Designing a nanobody against the CRISPR-associated protein Cse2/CasB

How does a binder grip a surface where acidic and basic side chains sit side by side? It has to complement each charge without offending the neighbours, and repay any polar group it takes away from water. That is the problem at this largely helical site on the type I-E CRISPR-associated protein Cse2/CasB from Oceanidesulfovibrio. Every structure and every verdict on binding here is computed from a modelled interface, not measured.

Target sequence: MSNFGQYQNDTDFWEAVTEWRKRLDNDRGQRAELRRARTPVEIICSPAYQRGFVAHMAIKGFPLNADDIKRLAPAAGLLAHVNVFSGKSHFARQLAASNKGSQEVRDLRFKKLMAIEDTDELYLMLMRLIRYLDGSAHVKSLVRGVFWWNENTKRDWALNYYTA

Starting nanobody (VHH): QVQLVETGGGLVQAGGSLRLSCAASGSTSNLKFMGWFRQAPGKEREFVATIYWDRGKTYYADSVKGRFTISRDNGKNMVYLQMHSLKPEDTAIYYCAAERKGDYSSPNPVNYWGQGTQVTVSS

Here is the predicted structure of the unmutated complex.
Amino acid sequence: MSNFGQYQNDTDFWEAVTEWRKRLDNDRGQRAELRRARTPVEIICSPAYQRGFVAHMAIKGFPLNADDIKRLAPAAGLLAHVNVFSGKSHFARQLAASNKGSQEVRDLRFKKLMAIEDTDELYLMLMRLIRYLDGSAHVKSLVRGVFWWNENTKRDWALNYYTA
Amino acid sequence: QVQLVETGGGLVQAGGSLRLSCAASGSTSNLKFMGWFRQAPGKEREFVATIYWDRGKTYYADSVKGRFTISRDNGKNMVYLQMHSLKPEDTAIYYCAAERKGDYSSPNPVNYWGQGTQVTVSS
Repeated sequence: MSNFGQYQNDTDFWEAVTEWRKRLDNDRGQRAELRRARTPVEIICSPAYQRGFVAHMAIKGFPLNADDIKRLAPAAGLLAHVNVFSGKSHFARQLAASNKGSQEVRDLRFKKLMAIEDTDELYLMLMRLIRYLDGSAHVKSLVRGVFWWNENTKRDWALNYYTA
Repeated sequence: QVQLVETGGGLVQAGGSLRLSCAASGSTSNLKFMGWFRQAPGKEREFVATIYWDRGKTYYADSVKGRFTISRDNGKNMVYLQMHSLKPEDTAIYYCAAERKGDYSSPNPVNYWGQGTQVTVSS
């Protein structure tokens, strides 16, 4: 059972996550290590994740158990690609509001995202989408979405996308 | 710069109580959190409890929940760890720790450590 269920309702938890990401700006080696990973397993096995993100969260008062470590690994890897913390717009709303390409192309890409079931495929798709948004991401919705990529999450993302 | 000094450590029987104190001095106006960590012989330093300065919100390691209470005295830059129902596995050097707001230059969020105070719980 994960501790993330409780943590994700805590403002201090999200501040700790974003502070960790800001610290990566001053540790190019760790950031590069996370950015090279192509799968969540590569993140889990990475010293930058275990001695970086996991240790940081424990120090901030949010120790991660084995389930948390496994399921937050793709989120930590994706955040290494984020340059700008979008303040208010859900990540799916960011995708809908992009001025890049036609609406038909954007909608097709979103439908492809919603069809993904495999965590490794999801990781690579979200990495590309962060790049598409010029490294801008709403941290909370992105991390929650990766942690719980289920039907309820997909409905929430679709609502945010199609009501943008 | 901030200096942290722990007091209150000692020897206590299992089931007993101790209160640790940490006095912070120096440039203390920009702290984000203060907290307690501990290190038993041969083990990694581990989180025990923390208090976030702005909101006063507290967090505890699962192993100490319900037994330990962290608190602060706003007027004296003091942080306390009240420990009850102590067990032999609580034996460790206890360190006071603090983080400055907005200092992301280091991979480690703790900017200041105290010297540590020994807590020994005998059976």

Residues are numbered sequentially along each chain, not by an antibody scheme. All edits are in the nanobody, and the target's residues are marked as such. Each variant is made from the current lead, which at first is the starting design.

1. Q: In CDR2, T50 only grazes target K60 and G61, while Y59 hydrogen-bonds to target D10 and D12 and rests against target F62. Would the T50W/Y59N variant be predicted to bind less well than the current lead? A: Yes, less well, so it is set aside. W50 lies against target I59 and K60 and bonds to the backbone of the former, but N59 loses the tyrosine's hydrogen bonds, and Y52 trades its bond to the target backbone for one to target D12. The losses may outweigh the gains, though neither edit can be blamed alone.

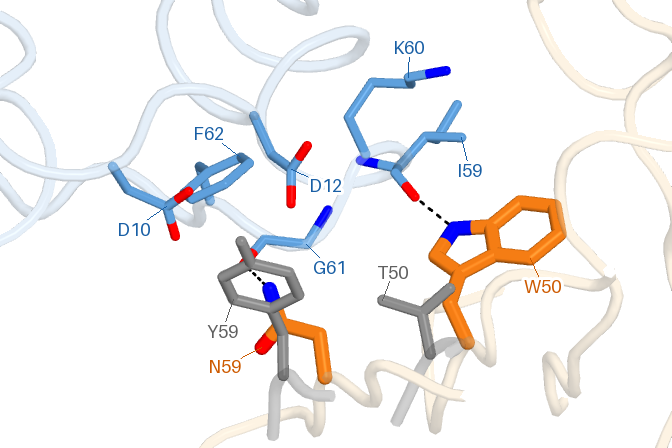
T50W/Y59N near target D10, D12 and I59 to F62, with old side chains gray, new ones orange and target residues blue. Throughout, dashed lines are the polar contacts of just the one model drawn; the text follows the consensus of the predictions, so the two can differ.

2. Q: K32 in CDR1 forms salt bridges with target E15 and E19. Does K32L leave predicted binding unchanged? A: No, it falls steeply, and the edit is dropped. The variant cannot be reliably placed on the target. Leucine offers hydrocarbon but no charge, which probably deprives these glutamates of a needed partner.

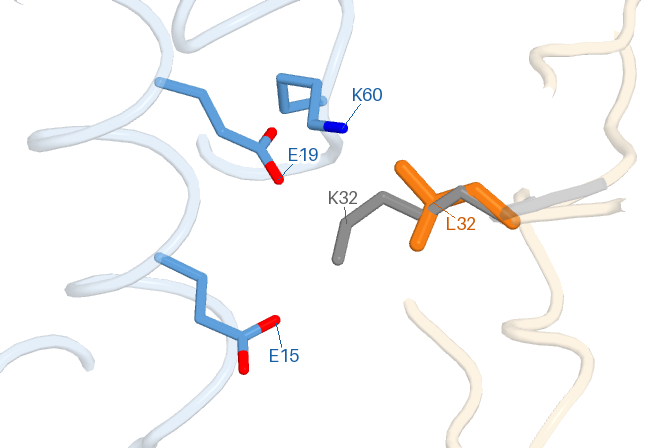
K32L, laid onto the earlier design's pose, beside target E15, E19 and K60.

3. Q: Y59 bonds to target D10 and D12, while Y104 in CDR3 lies along target E19, K22 and R23 and bonds through its backbone to target N26. Would you expect Y59W/Y104Q to loosen the nanobody's hold? A: Yes, the modelled hold loosens greatly, and both tyrosines stay. No trustworthy arrangement emerges. Tryptophan lacks the hydroxyl and glutamine lacks the ring, so either loss could be responsible.

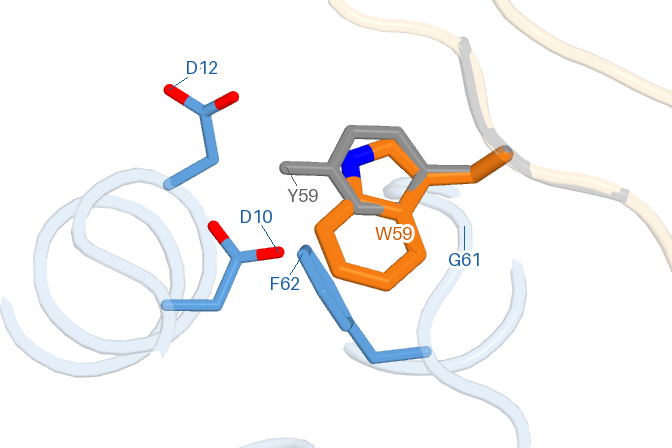
Y59W, superimposed on the earlier design's pose, with target D10, D12, G61 and F62.

4. Q: S105 in CDR3 just brushes target N26. Is S105Y harmful or helpful to the modelled complex? A: Very harmful, so serine stays. The variant's position on the target is uncertain, and the old contact explains little. Perhaps the loop cannot keep its shape around a bulky ring.

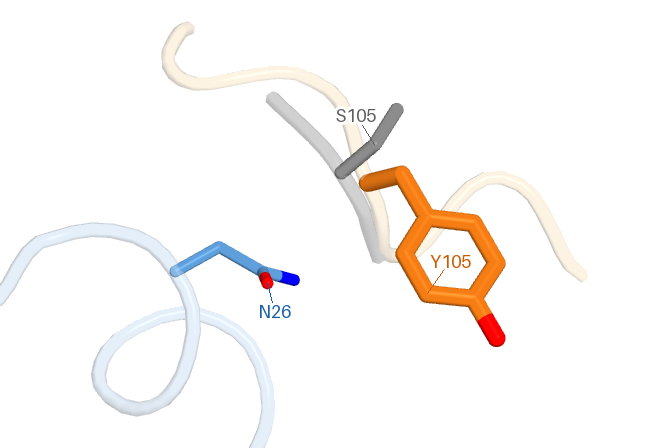
S105Y next to target N26.

5. Q: T50 in CDR2 makes only glancing contact with target K60 and G61. Would the T50N variant be preferred over the current lead for engaging the target? A: Yes, it is predicted to bind far better and becomes the current lead. N50 hydrogen-bonds to the backbone of target K60. Elsewhere, P109 gains contact with target R23 and F47 leaves target P63. Asparagine's amide extends farther than threonine's hydroxyl, which likely lets it satisfy a backbone group at the end of a target helix.

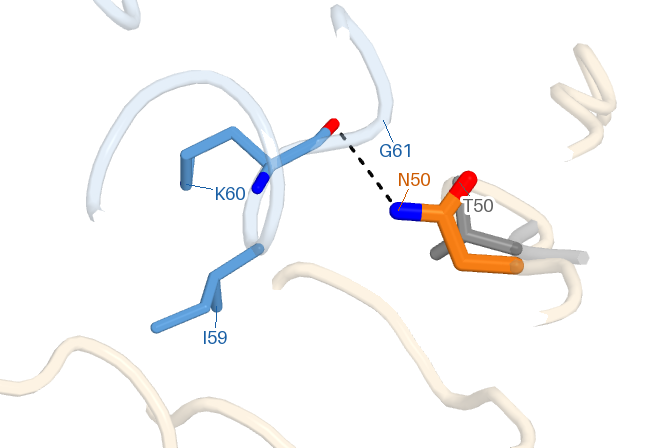
T50N with target I59, K60 and G61.

6. Q: Y52 in CDR2 rests on target D12 and bonds to the backbone of target K60, while P107 in CDR3 scarcely reaches target R23. In what direction, if any, would Y52W/P107L move predicted binding? A: Upward, and both edits join the current lead. W52 keeps the tyrosine's contacts and adds target E15 and A16, while L107 settles against target R23, L24, D27 and Q30. Both cover more surface, but this variant alone cannot show which matters.

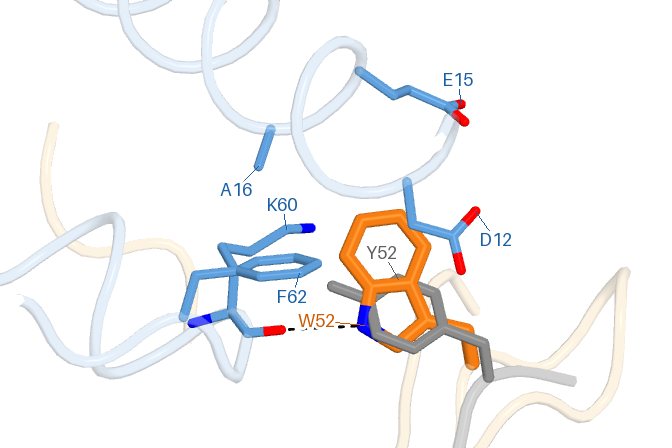
Y52W among target D12, E15, A16, K60 and F62.

7. Q: L107 now sits against target R23, L24, D27 and Q30. Would the L107P variant, which keeps W52, be expected to bind less well than the current lead? A: Yes, less well, so leucine is retained. Proline only skims that patch. The reversal isolates a benefit from leucine, probably because its branched side chain reaches target L24 and the carbon stretches of the polar residues around it.

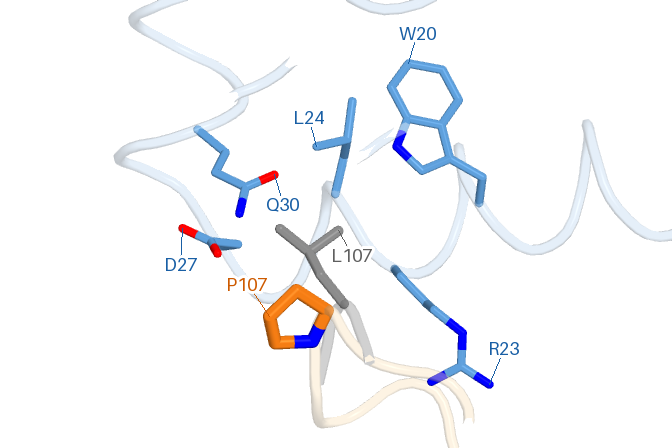
L107P facing target W20, R23, L24, D27 and Q30.

8. Q: W52 contacts target D12, E15, A16 and K60. Does W52Y leave predicted binding unchanged? A: Yes, about unchanged, and the current lead keeps W52. Tyrosine covers less of the target but preserves the contact with target D12 and the bond to the backbone of target K60. The larger ring's extra contacts appear to earn little.

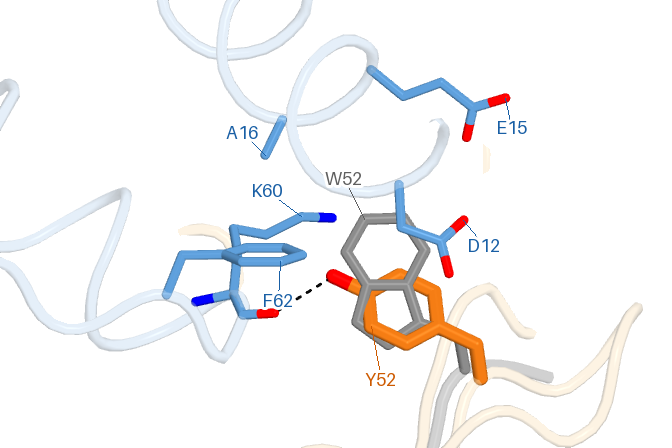
W52Y alongside target D12, E15, A16, K60 and F62.

9. Q: V110 in CDR3 lightly touches target I59. Would you expect V110H to loosen the nanobody's hold? A: Yes, the predicted hold is far looser, and valine stays. No dependable complex is found. So faint a contact does not explain the loss, though valine may support the loop in a way that a larger, more polar histidine cannot.

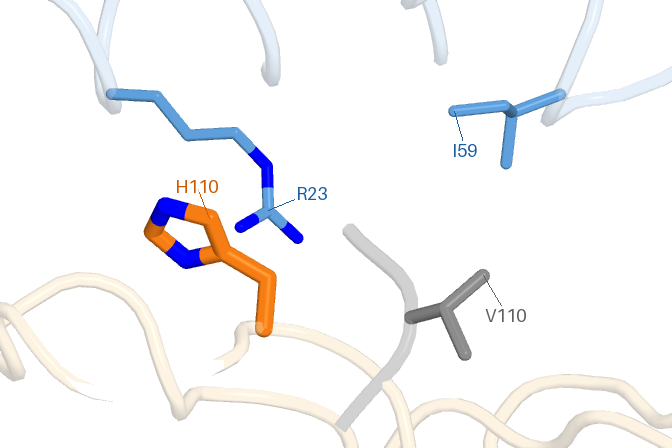
V110H, laid onto the earlier design's pose, near target R23 and I59.

10. Q: K32 still pairs with target E15 and E19. Is K32E harmful or helpful to the modelled complex? A: Severely harmful, and it is discarded. E32 puts a negative charge close to both glutamates, turning salt bridges into likely repulsion. Together with K32L, this suggests that the position needs a positive charge.

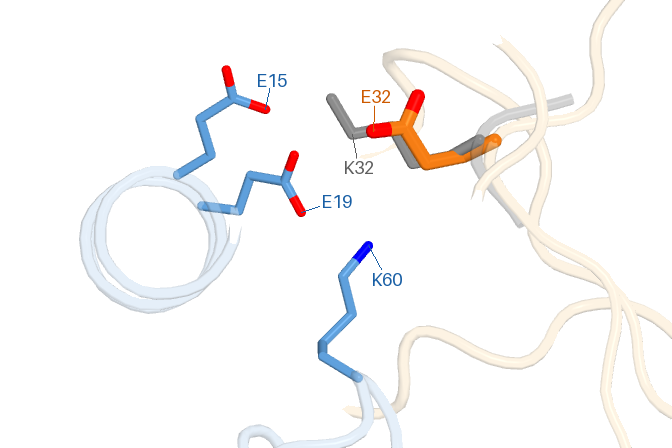
K32E opposite target E15, E19 and K60.

11. Q: In CDR3, E99 forms salt bridges with target R23 and K60 despite lying near target E19, and the backbone of S106 bonds to target R23. Would the E99D/S106T variant be preferred over the current lead? A: No, the current lead is predicted to bind far better and stays. Both new residues keep those interactions, and the backbones of N108 and P109 gain bonds to target R23. However, L107 leaves target R23, L24 and Q30 for target N26. The shorter acid, the branched threonine or both may reshape the loop, so even conservative edits can unseat a neighbour.

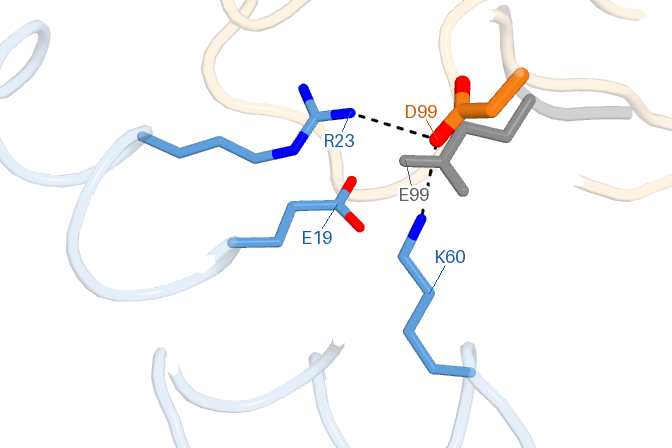
E99D with target E19, R23 and K60.

12. Q: F33 in CDR1 leans on target K60. In what direction, if any, would F33N move predicted binding? A: Sharply downward, so phenylalanine stays. The bound arrangement is too uncertain to read. An aromatic ring can cover the hydrocarbon stem of a lysine, which a small polar amide probably cannot do.

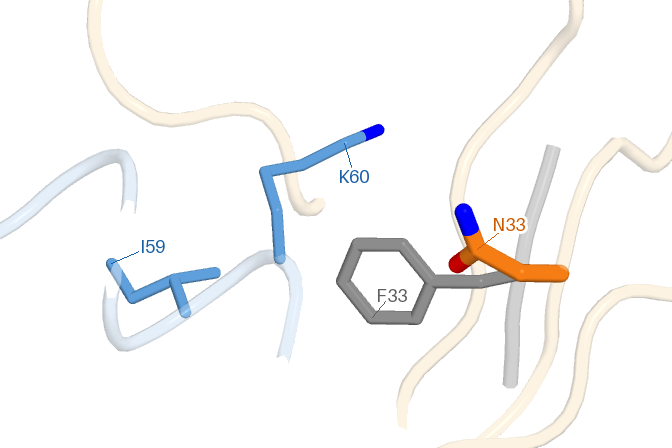
F33N beside target I59 and K60.

13. Q: K57 in CDR2 makes a salt bridge with target D10. Would the K57S variant be predicted to bind less well than the current lead? A: No, it is predicted to bind better, and it takes over as the current lead. S57 gives up the salt bridge and hydrogen-bonds to target D12. A short serine may cost less to hold in place than a flexible lysine, though the contacts alone do not settle the reason.

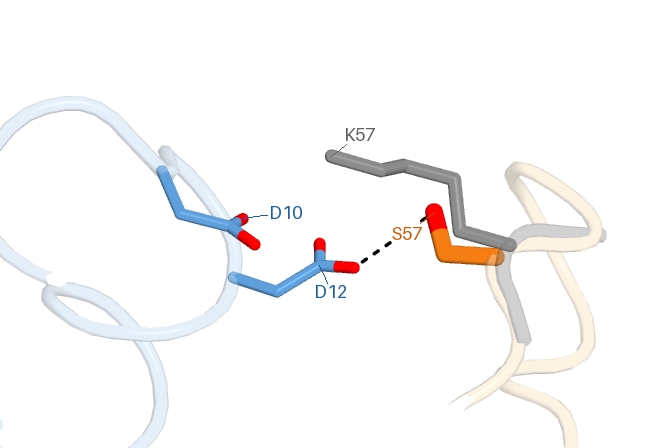
K57S near target D10 and D12.

14. Q: Y59 bonds to target D10 and D12 and lies against target G61 and F62, while P109 in CDR3 nestles against target H56, I59 and K60. Does Y59F/P109R leave computed binding unchanged? A: No, it drops heavily, and neither edit is kept. The model gives no reliable placement. Phenylalanine removes the bonding hydroxyl, and arginine brings bulk and positive charge near target K60, but their effects cannot be separated.

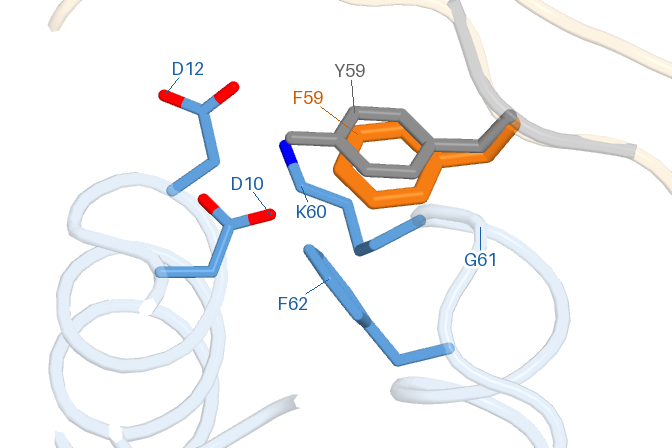
Y59F, overlaid on the earlier design's pose, with target D10, D12 and K60 to F62.

15. Q: Y59 offers its hydroxyl to target D10 and D12 while also contacting target G61 and F62. Would you expect Y59T alone to loosen the nanobody's hold? A: Yes, the predicted hold loosens greatly, so tyrosine remains. No convincing bound structure results. Threonine also has a hydroxyl, but it is presumably too short to reach the aspartates or fill the ring's space.

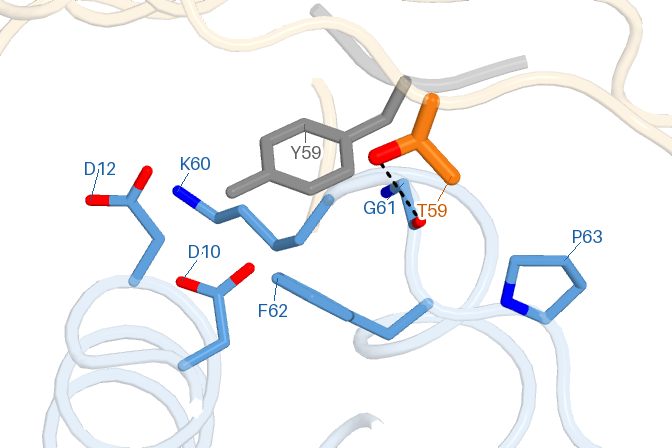
Y59T among target D10, D12 and K60 to P63.

16. Q: With S57 now in the same loop, W52 still contacts target D12, E15, A16 and K60. Is W52Y harmful or helpful to this modelled complex? A: Helpful, and the variant becomes the current lead. Y52 keeps the contact with target D12 and the bond to the backbone of target K60, and E99 now also presses against that lysine. The same edit is neutral alongside K57 in variant 8, so its value seems to depend on its neighbours, in a way the contacts only partly explain.

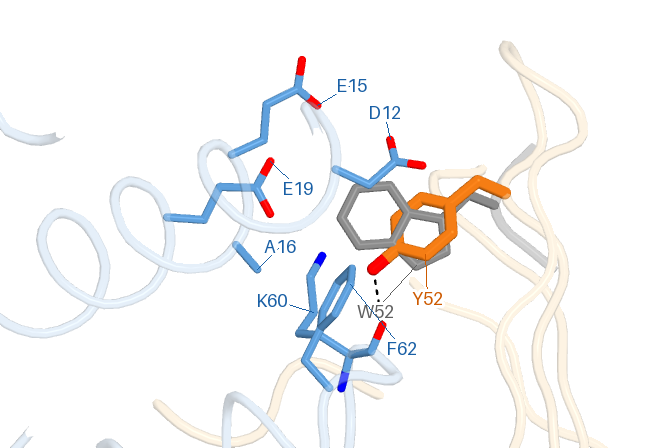
W52Y with target D12, E15, A16, E19, K60 and F62.

The best design overall carries T50N/K57S/P107L, with position 52 back at its original tyrosine. It is predicted to bind far better than the starting nanobody, and its interface is modelled with confidence.

Final sequence: QVQLVETGGGLVQAGGSLRLSCAASGSTSNLKFMGWFRQAPGKEREFVANIYWDRGSTYYADSVKGRFTISRDNGKNMVYLQMHSLKPEDTAIYYCAAERKGDYSSLNPVNYWGQGTQVTVSS

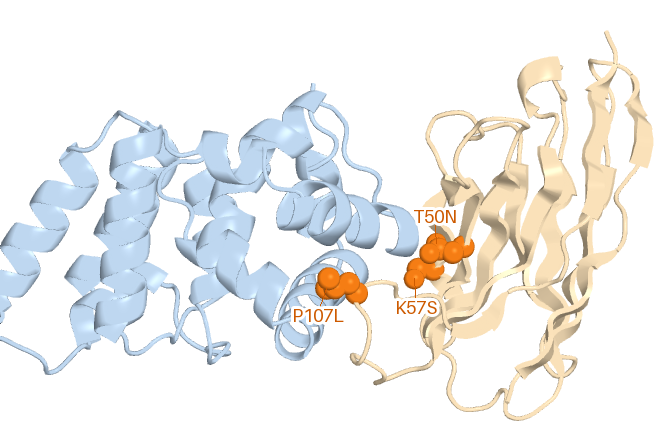
The whole final complex, with the target pale blue, the nanobody pale orange and side chains that differ from the start as orange spheres.

So what does this target want from a binder? Along its acidic stretch, the predictions favor a positive K32 facing target E15 and E19, a tyrosine at 59 reaching target D10 and D12, and a small polar serine at 57. R55, which is never varied, adds salt bridges to target D12 and E15.

Around target K60, they favor an aromatic F33 against the lysine and hydrogen bonds to its backbone from N50 and Y52. In CDR3, they favor a hydrophobic leucine at 107 against target R23 and L24. E99, Y104, S106 and P109 also line the interface and appear worth keeping, although each is changed only alongside another edit.

The predictions argue against removing or reversing the charge at 32, replacing the rings at 33 or 59 with small polar groups, and putting larger rings at 105 or 110, however peripheral those positions look. They also give no reason to prefer tryptophan at 52, even though it touches more of the target.